A tyrosine on a loop of the target, dihydroneopterin aldolase, presents its aromatic ring to the binder. The site continues across a proline-bearing strand to a helical face that mixes hydrophobic and polar side chains.

The target sequence is: MEKKKTESDKTSKKMKEGEKYFDCTDKERISFELGIKLGALFHQFIGTPVSSKNLKMLEDSIEKTTESQAFVKSAEVKINAPRSVEENEVGPFRYTTLTEEMIEAEVVVRYKNLKAVGKMEYIDEMSYPLMYIESIEKI

The starting design is a 68-residue minibinder with two helices joined by a loop: DDDDDAAAFFYFLIRILFFLFFLLFFNDDDNDDDDGGDGDAISEKKKDAIKHLLDLVAFILDEYRQSQ

Folding the sequences together gives this model.
Amino acid sequence: MEKKKTESDKTSKKMKEGEKYFDCTDKERISFELGIKLGALFHQFIGTPVSSKNLKMLEDSIEKTTESQAFVKSAEVKINAPRSVEENEVGPFRYTTLTEEMIEAEVVVRYKNLKAVGKMEYIDEMSYPLMYIESIEKI
Amino acid sequence: DDDDDAAAFFYFLIRILFFLFFLLFFNDDDNDDDDGGDGDAISEKKKDAIKHLLDLVAFILDEYRQSQ
């Protein structure tokens, strides 16, 4: 959804009516929306069975679901599955569950004349999966 | 062992199906863009997301069935 979601090409009456409830700057608003989208991406898919055969479909599903959300311009997702899933596919179905350590994601959100890029990734130096705002820029 | 796997897959499926129903039922029908403009880009993104989710569910179900 472009900046055209605002006044000229307003798509949803409910979103327009909701703007009055936000007592914040545009920069604060876009940061809030980005945080919700990263959290939703994470919350909806953690626990999904992951196999080498479904990995690409899972990545695509997360991307498309996230891109269907308001203000989202793009989502890119990579799942770093454990090597054991790939090496043990002979025989009975082998899977793991999707965890936050496995997900790398980049989500781009646009609100009015602002663009924000958010990331989700495991930071090796921290031994920690981190969600953060990489940048907010005027466009 | 196999019973635990079945419970995990059914729980995942129920969660995703509930999410799909959320997307379908809470699609905003108060849309006033029915004047013939090209305001259906969001609707297409939601349709595409639903298709991807349905395909994923079908694929995971088939993987589970083949493992039994």

Its first helix meets that tyrosine, Y95, along with the target's T48 and P49, while its second lies along the target from K53 to S68. Each candidate carries several edits to the baseline, the best design so far. All structures and binding outcomes here are computational estimates, and none has been measured.

## Candidate 1

Due to F9Y, I42V, D55E and E63V, the predicted interaction is severely undermined. In the baseline, F9 rests on the target's P49 and Y95, and E63 hydrogen-bonds to the target's S51 and N54. Valine cannot make those bonds, and tyrosine adds a hydroxyl to a largely nonpolar contact. Either may contribute, but the variant has no reliable pose to examine.

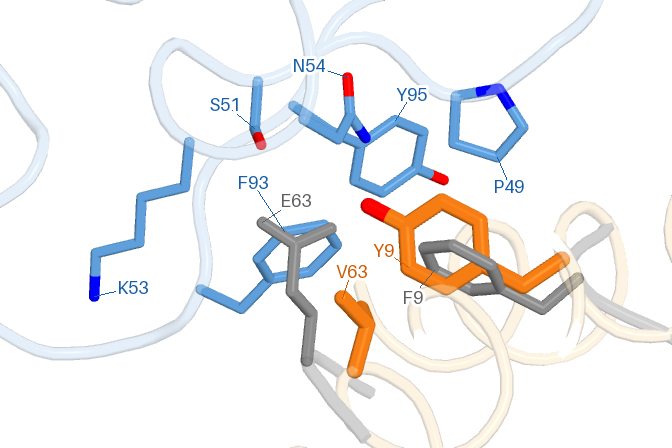
E63V and F9Y overlaid on the baseline pose, with old side chains gray, new ones orange, and target residues, including P49, S51, N54 and Y95, blue. Each close-up shows one of several predicted models, with close polar atoms joined by dashes; the text follows the consensus of the predictions, so the two can differ.

## Candidate 2

Binding after F12W, R15K, D33E and A49F is predicted to be much weaker. Beforehand, F12 covers the target's T48 and P49, R15 hydrogen-bonds to the backbone of target I46, and A49 meets target K64. Larger rings at positions 12 and 49 might crowd the interface, although the new complex cannot be modelled with confidence.

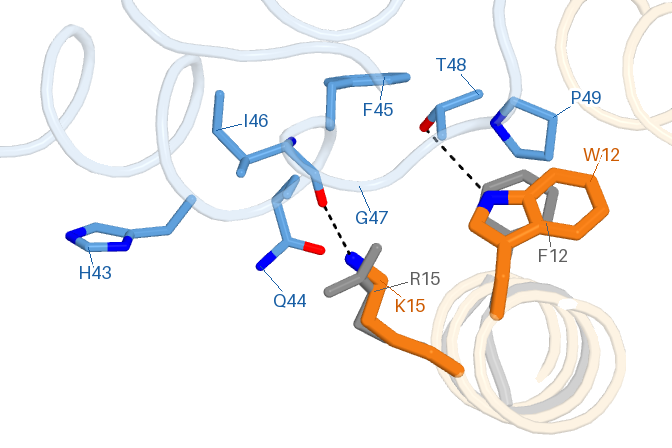
R15K and F12W beside target residues H43 to P49.

## Candidate 3

The variant with D33Q and F59H is predicted to bind about as well as the baseline, which is retained. In a shifted pose, H59 keeps phenylalanine's contacts with the target's K53, N54 and M57 and adds a hydrogen bond to the K53 backbone. Loop residue Q33 only grazes target K112. A compact polar ring therefore seems acceptable at position 59.

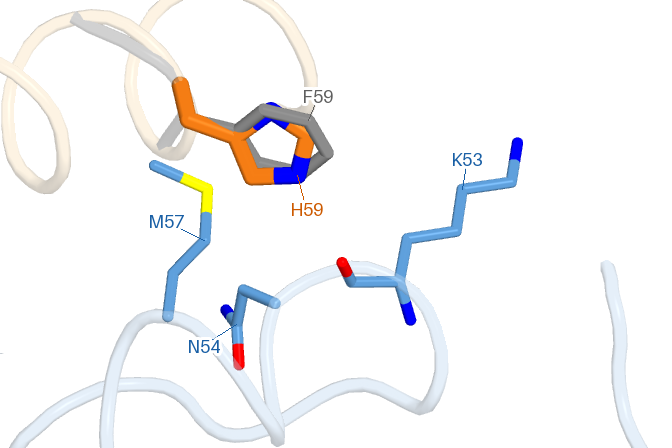
F59H with target residues K53, N54 and M57.

## Candidate 4

For L23F, D28G, D48R and A49V, predicted binding deteriorates sharply relative to the baseline. L23 and D28 have no stable target partners, whereas D48 and A49 lie by target K64. Arginine could repel that lysine, and branched valine may fit poorly in alanine's place; no dependable pose exists to test either idea.

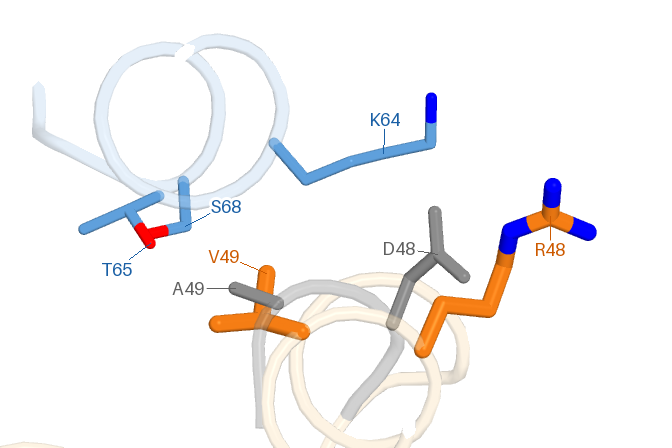
A49V and D48R near target residues K64, T65 and S68.

## Candidate 5

Due to A49G and D55L, the modelled interaction is undermined. The pose moves, and G49 only brushes the target's K64 and T65, where alanine rested against K64. L55, like the aspartate before it, scarcely reaches target M57. Glycine plausibly costs both a small packing surface and some stability in the second helix.

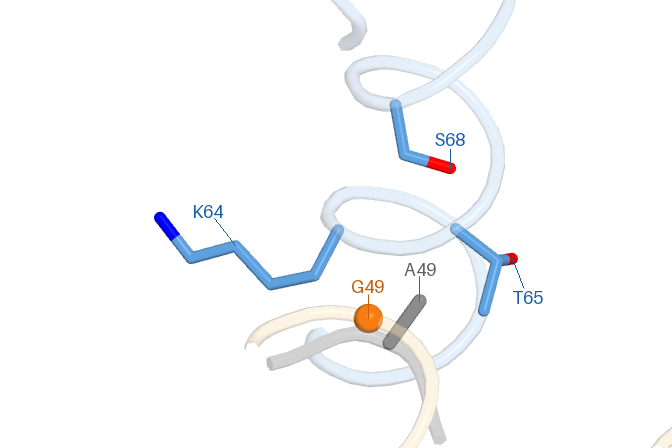
A49G facing target residues K64, T65 and S68.

## Candidate 6

Binding after L56I and F59Y is expected to be far weaker. In the baseline, L56 sits against the target's M57 and L58, with F59 also on M57 a helical turn away. Branching closer to the backbone at 56, or an added hydroxyl at 59, may spoil this shared fit, though the variant's placement is uncertain.

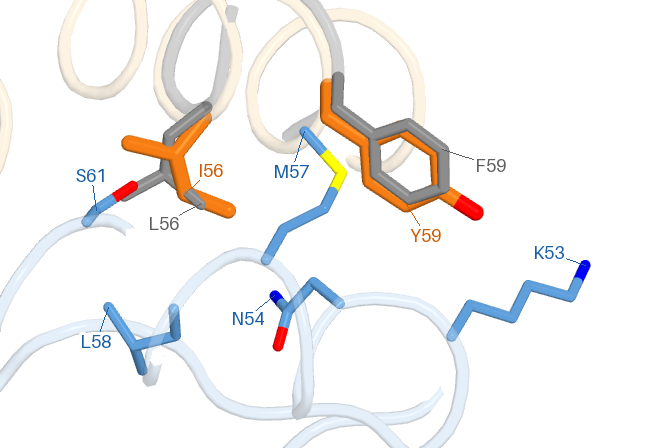
F59Y and L56I with target residues K53, N54, M57, L58 and S61.

## Candidate 7

The variant with D5A, A8I, N31L and H52Q behaves as an improved binder in the prediction and becomes the baseline. Where A8 hardly reached target Y95, I8 lies against the target's P49, Y95 and T97, a surface suited to a larger hydrophobic group. A5 stays on Y95 but gives up aspartate's hydrogen bond, and L31 finds target A70.

Q52 keeps histidine's packing against the target's D60, S61 and K64, now bonding to S61 through its side chain instead of its backbone. The binder also shifts, and A49 loses its contact with target K64. Fuller packing may explain the gain, but no edit can be credited alone.

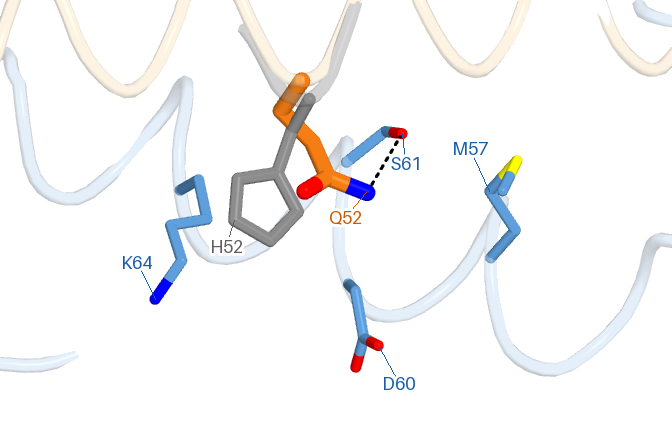
H52Q among target residues M57, D60, S61 and K64.

## Candidate 8

With L23Y, D30N, L31I and F59I, computed binding deteriorates relative to the baseline. N30 loses aspartate's salt bridge to target K14 and the backbone hydrogen bond to target S12, while I59 no longer reaches target K53. These losses apparently outweigh Y23's new hydrogen bond to target S68. Residue 31 trades the target's A70 for T11.

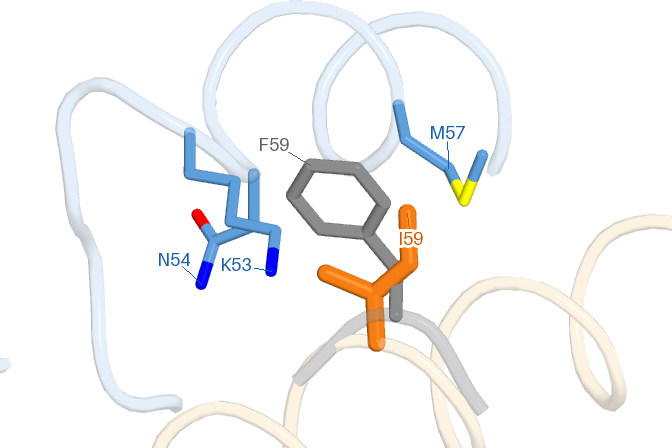
F59I beside target residues K53, N54 and M57.

## Candidate 9

Due to K46R, A49G, L53P and D55A, the predicted interaction is greatly undermined, and no trustworthy pose emerges. All four edits fall in the second helix, where L53 contacts target F45 and A49 now meets target T65. Proline interrupts helical hydrogen bonding and glycine adds flexibility, so the helix itself may be disrupted.

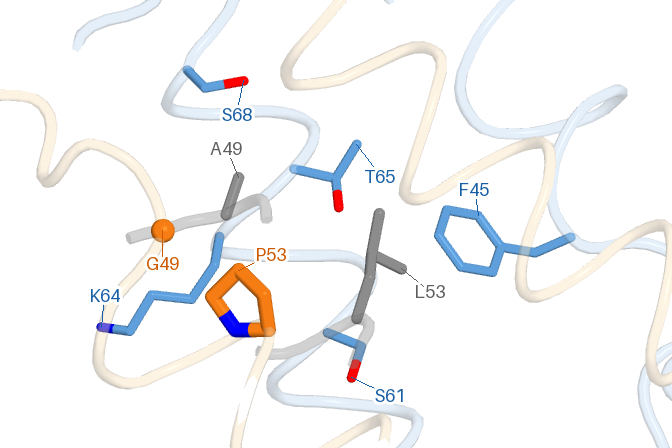
L53P and A49G overlaid on the baseline pose, near target residues F45, K64 and T65.

## Candidate 10

Binding after I16T, I42L, K46Q and D55K is predicted to be stronger, and all four edits are carried forward. Their own contacts explain little: T16, Q46 and K55 merely skim the target's Q44, S68 and M57, respectively, and L42 has no steady partner.

The benefit may be indirect. R15 gives up a hydrogen bond to the backbone of target H43 but gains one to target T48 and settles against target F45. The binder's K45 also bonds to the backbone of target V72.

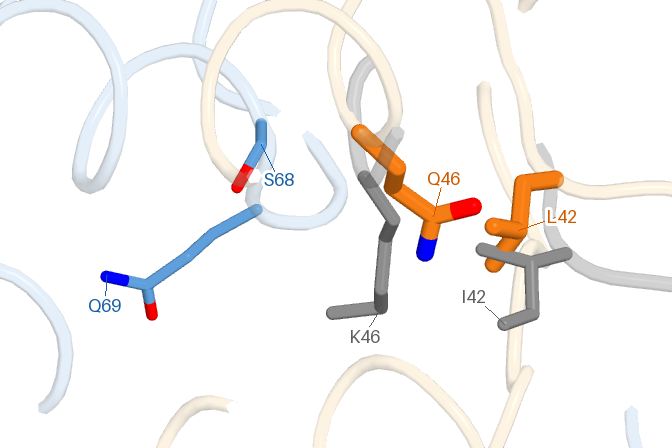
K46Q and I42L with target residues S68 and Q69.

## Candidate 11

The variant with D33V, A49I, Q52M and S67D is modelled as a badly compromised binder. Baseline Q52 hydrogen-bonds to the target's S61 and M57 backbone, a role methionine cannot fill. The edits also add bulk at 49 and a charge where S67 meets target F93. Any of these could matter, and the pose is too uncertain to distinguish them.

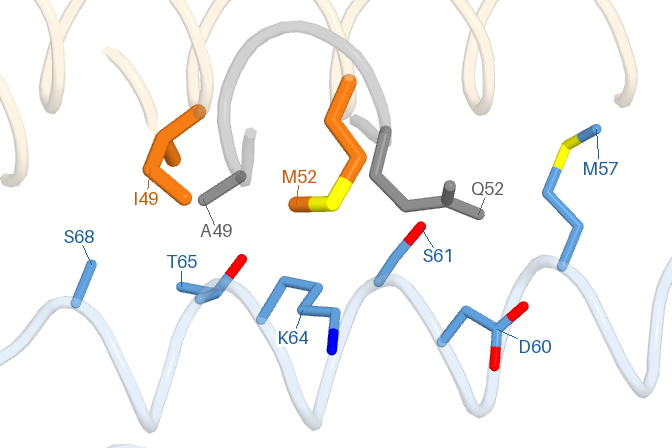
Q52M and A49I along target residues M57, S61, K64 and T65.

## Candidate 12

For F19I, A49V, L53R and L56E, expected binding falls far below the baseline, with no convincing pose. Charges replace the leucines that meet the target's F45, M57 and L58, and burying them on this hydrophobic surface is probably costly. The effect of replacing F19, which rests on the target's Q44 and T65, cannot be separated out.

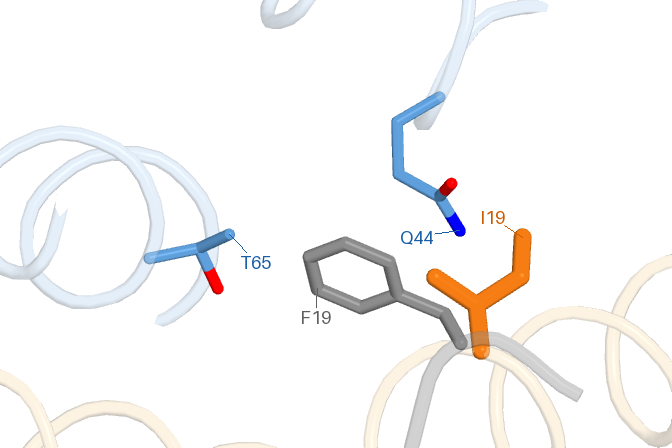
F19I overlaid on the baseline pose beside target residues Q44 and T65.

## Candidate 13

Due to I8Y and K55V, the computed interaction is heavily undermined. Y8 still contacts the target's Y95 and T97, and V55 engages target M57 more fully than lysine did. However, the pose shifts and F9 loses target F93. The larger ring might displace the first helix, but the contacts do not explain so large a decline.

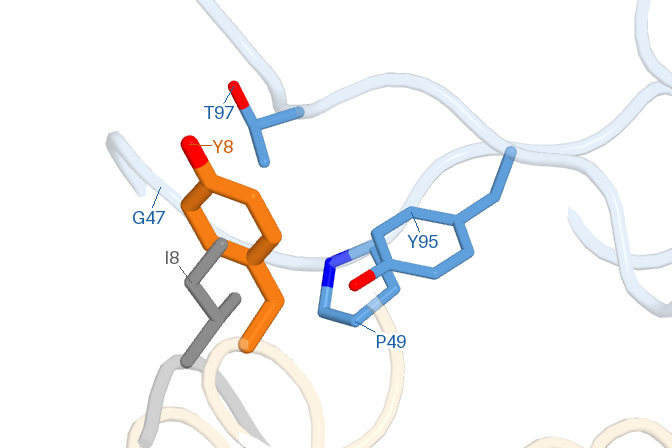
I8Y with target residues G47, P49, Y95 and T97.

## Candidate 14

Binding after R15W, F59W, E63L and S67I is predicted to be far weaker. Baseline R15 hydrogen-bonds to the target's T48 and the backbone of its Q44 and I46, while E63 bonds to the target's S51 and N54. Hydrophobic replacements probably dismantle both networks, and extra bulk at 59 and 67 may compound this. The resulting pose is unresolved.

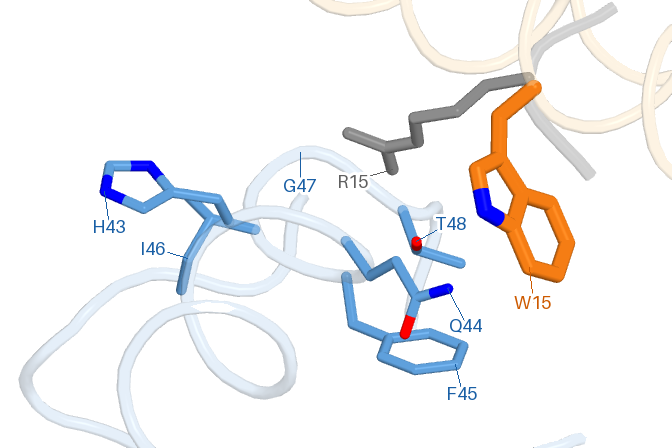
R15W beside target residues H43 to T48.

## Candidate 15

The variant with R15D, L56Y, F59S and E63F is predicted to be a severely compromised binder and cannot be placed reliably. Aspartate cannot donate arginine's hydrogen bonds to the target backbone, nor can phenylalanine accept glutamate's from the target's S51 and N54. Packing around target M57 may also suffer as residue 56 grows and residue 59 shrinks.

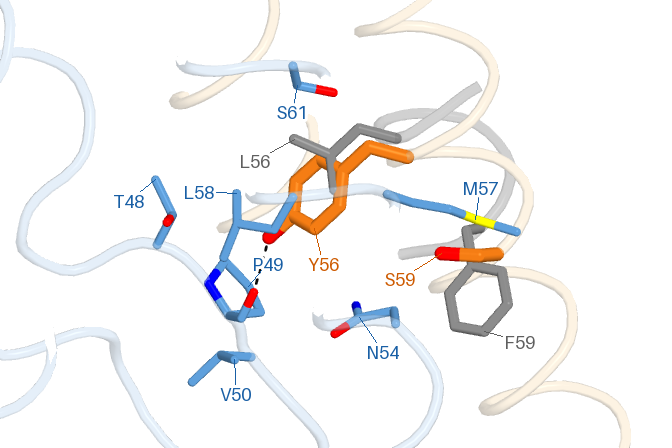
L56Y and F59S near target residues P49, N54, M57 and L58.

## Candidate 16

With R15K, D40P, A49G and L53M, modelled binding deteriorates greatly against the baseline. K15 bonds to the target backbone at H43, Q44 and I46 but lacks arginine's contacts with the target's T48 and F45, suggesting that charge alone cannot replace the flat guanidinium group. Other causes remain possible: P40 and G49 may destabilize the second helix, M53 reaches target T65 as well as F45, and F9 leaves target Y95 as the pose shifts.

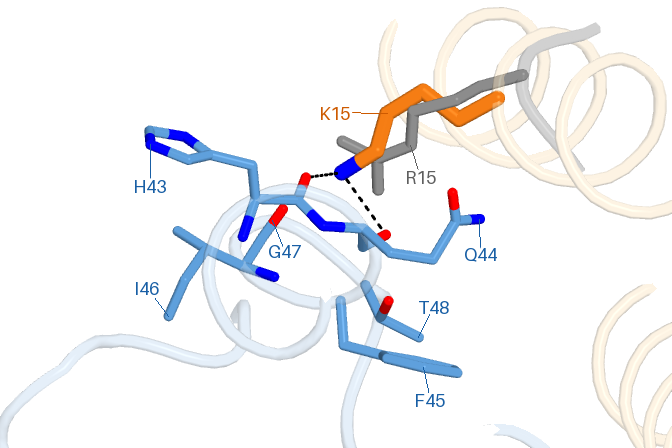
R15K with target residues H43 to T48.

## Candidate 17

Under D30F and L31D, the predicted interaction is essentially undisturbed, and the baseline stands. Neither loop position has a steady target contact in that baseline; afterwards, F30 meets target M15 and D31 remains free. Elsewhere, R15 gains packing against target Q44 and F9 loses target F93. This part of the loop appears tolerant of very different chemistry.

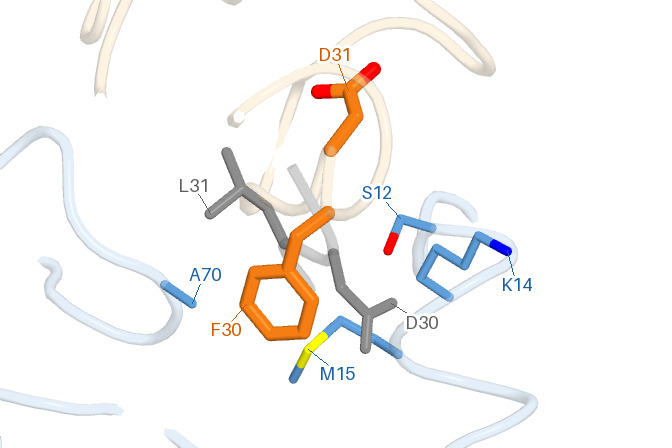
D30F and L31D, with the old binder overlaid on the new pose, near target residues S12, K14, M15 and A70.

## Candidate 18

Binding after F19L and D34G is predicted to be stronger, and both edits are kept. L19 meets the target's Q44 and T65 as phenylalanine did, while position 34 still has no stable contact. The binder shifts, gaining a hydrogen bond from the R15 backbone to target Q44, while A5 and F9 release the target's Y95 and F93, respectively. Leucine may let the helix seat more comfortably, or a more flexible, less acidic loop may help.

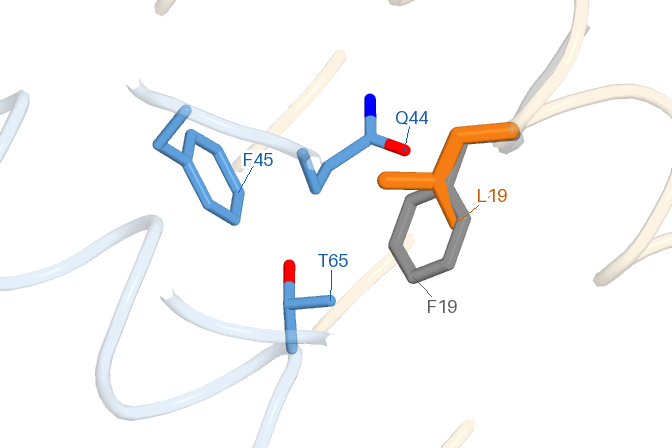
F19L beside target residues Q44, F45 and T65.

## What the target wants from a binder

The best design is candidate 18, which also inherits the edits of candidates 7 and 10 and is predicted to bind far better than the start, with a confidently modelled interface.

Its sequence is: DDDDAAAIFFYFLIRTLFLLFFLLFFNDDDLDDGDGGDGDALSEKQKDAIKQLLKLVAFILDEYRQSQ

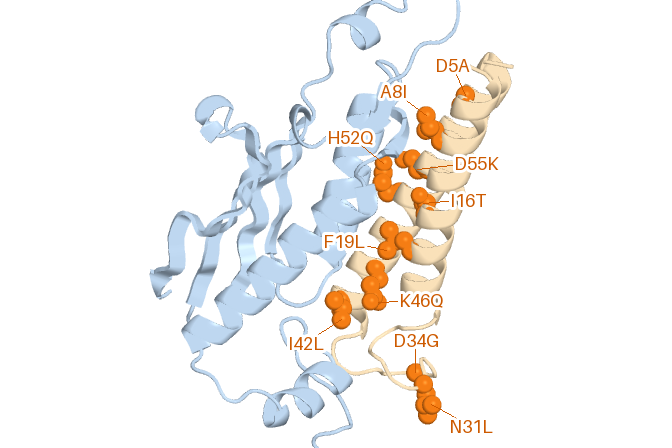
The whole final complex, with the target pale blue, the binder pale orange and side chains that differ from the start as orange spheres.

Because edits always come in groups, preferences at single positions are inferences. On the binder's first helix, the predictions favor isoleucine at 8 and phenylalanines at 9 and 12 to cover the target's T48, P49, Y95 and T97. They favor arginine at 15, bonding to target T48 and the nearby backbone, and leucine at 19 against the target's Q44 and T65.

On the second helix, they favor alanine at 49, leucines at 53 and 56 against the target's F45, M57 and L58, and a compact ring, phenylalanine or histidine, at 59. Hydrogen bonds flank this hydrophobic patch, from glutamine at 52 to target S61 and from glutamate at 63 to the target's S51 and N54.

The binder's loop allows more latitude than these positions. The predictions favor avoiding glycine or added bulk at 49, proline or charge in place of the central leucines, larger rings at 8, 12 and 59, and any replacement that sacrifices the hydrogen bonds of residues 15, 52 and 63.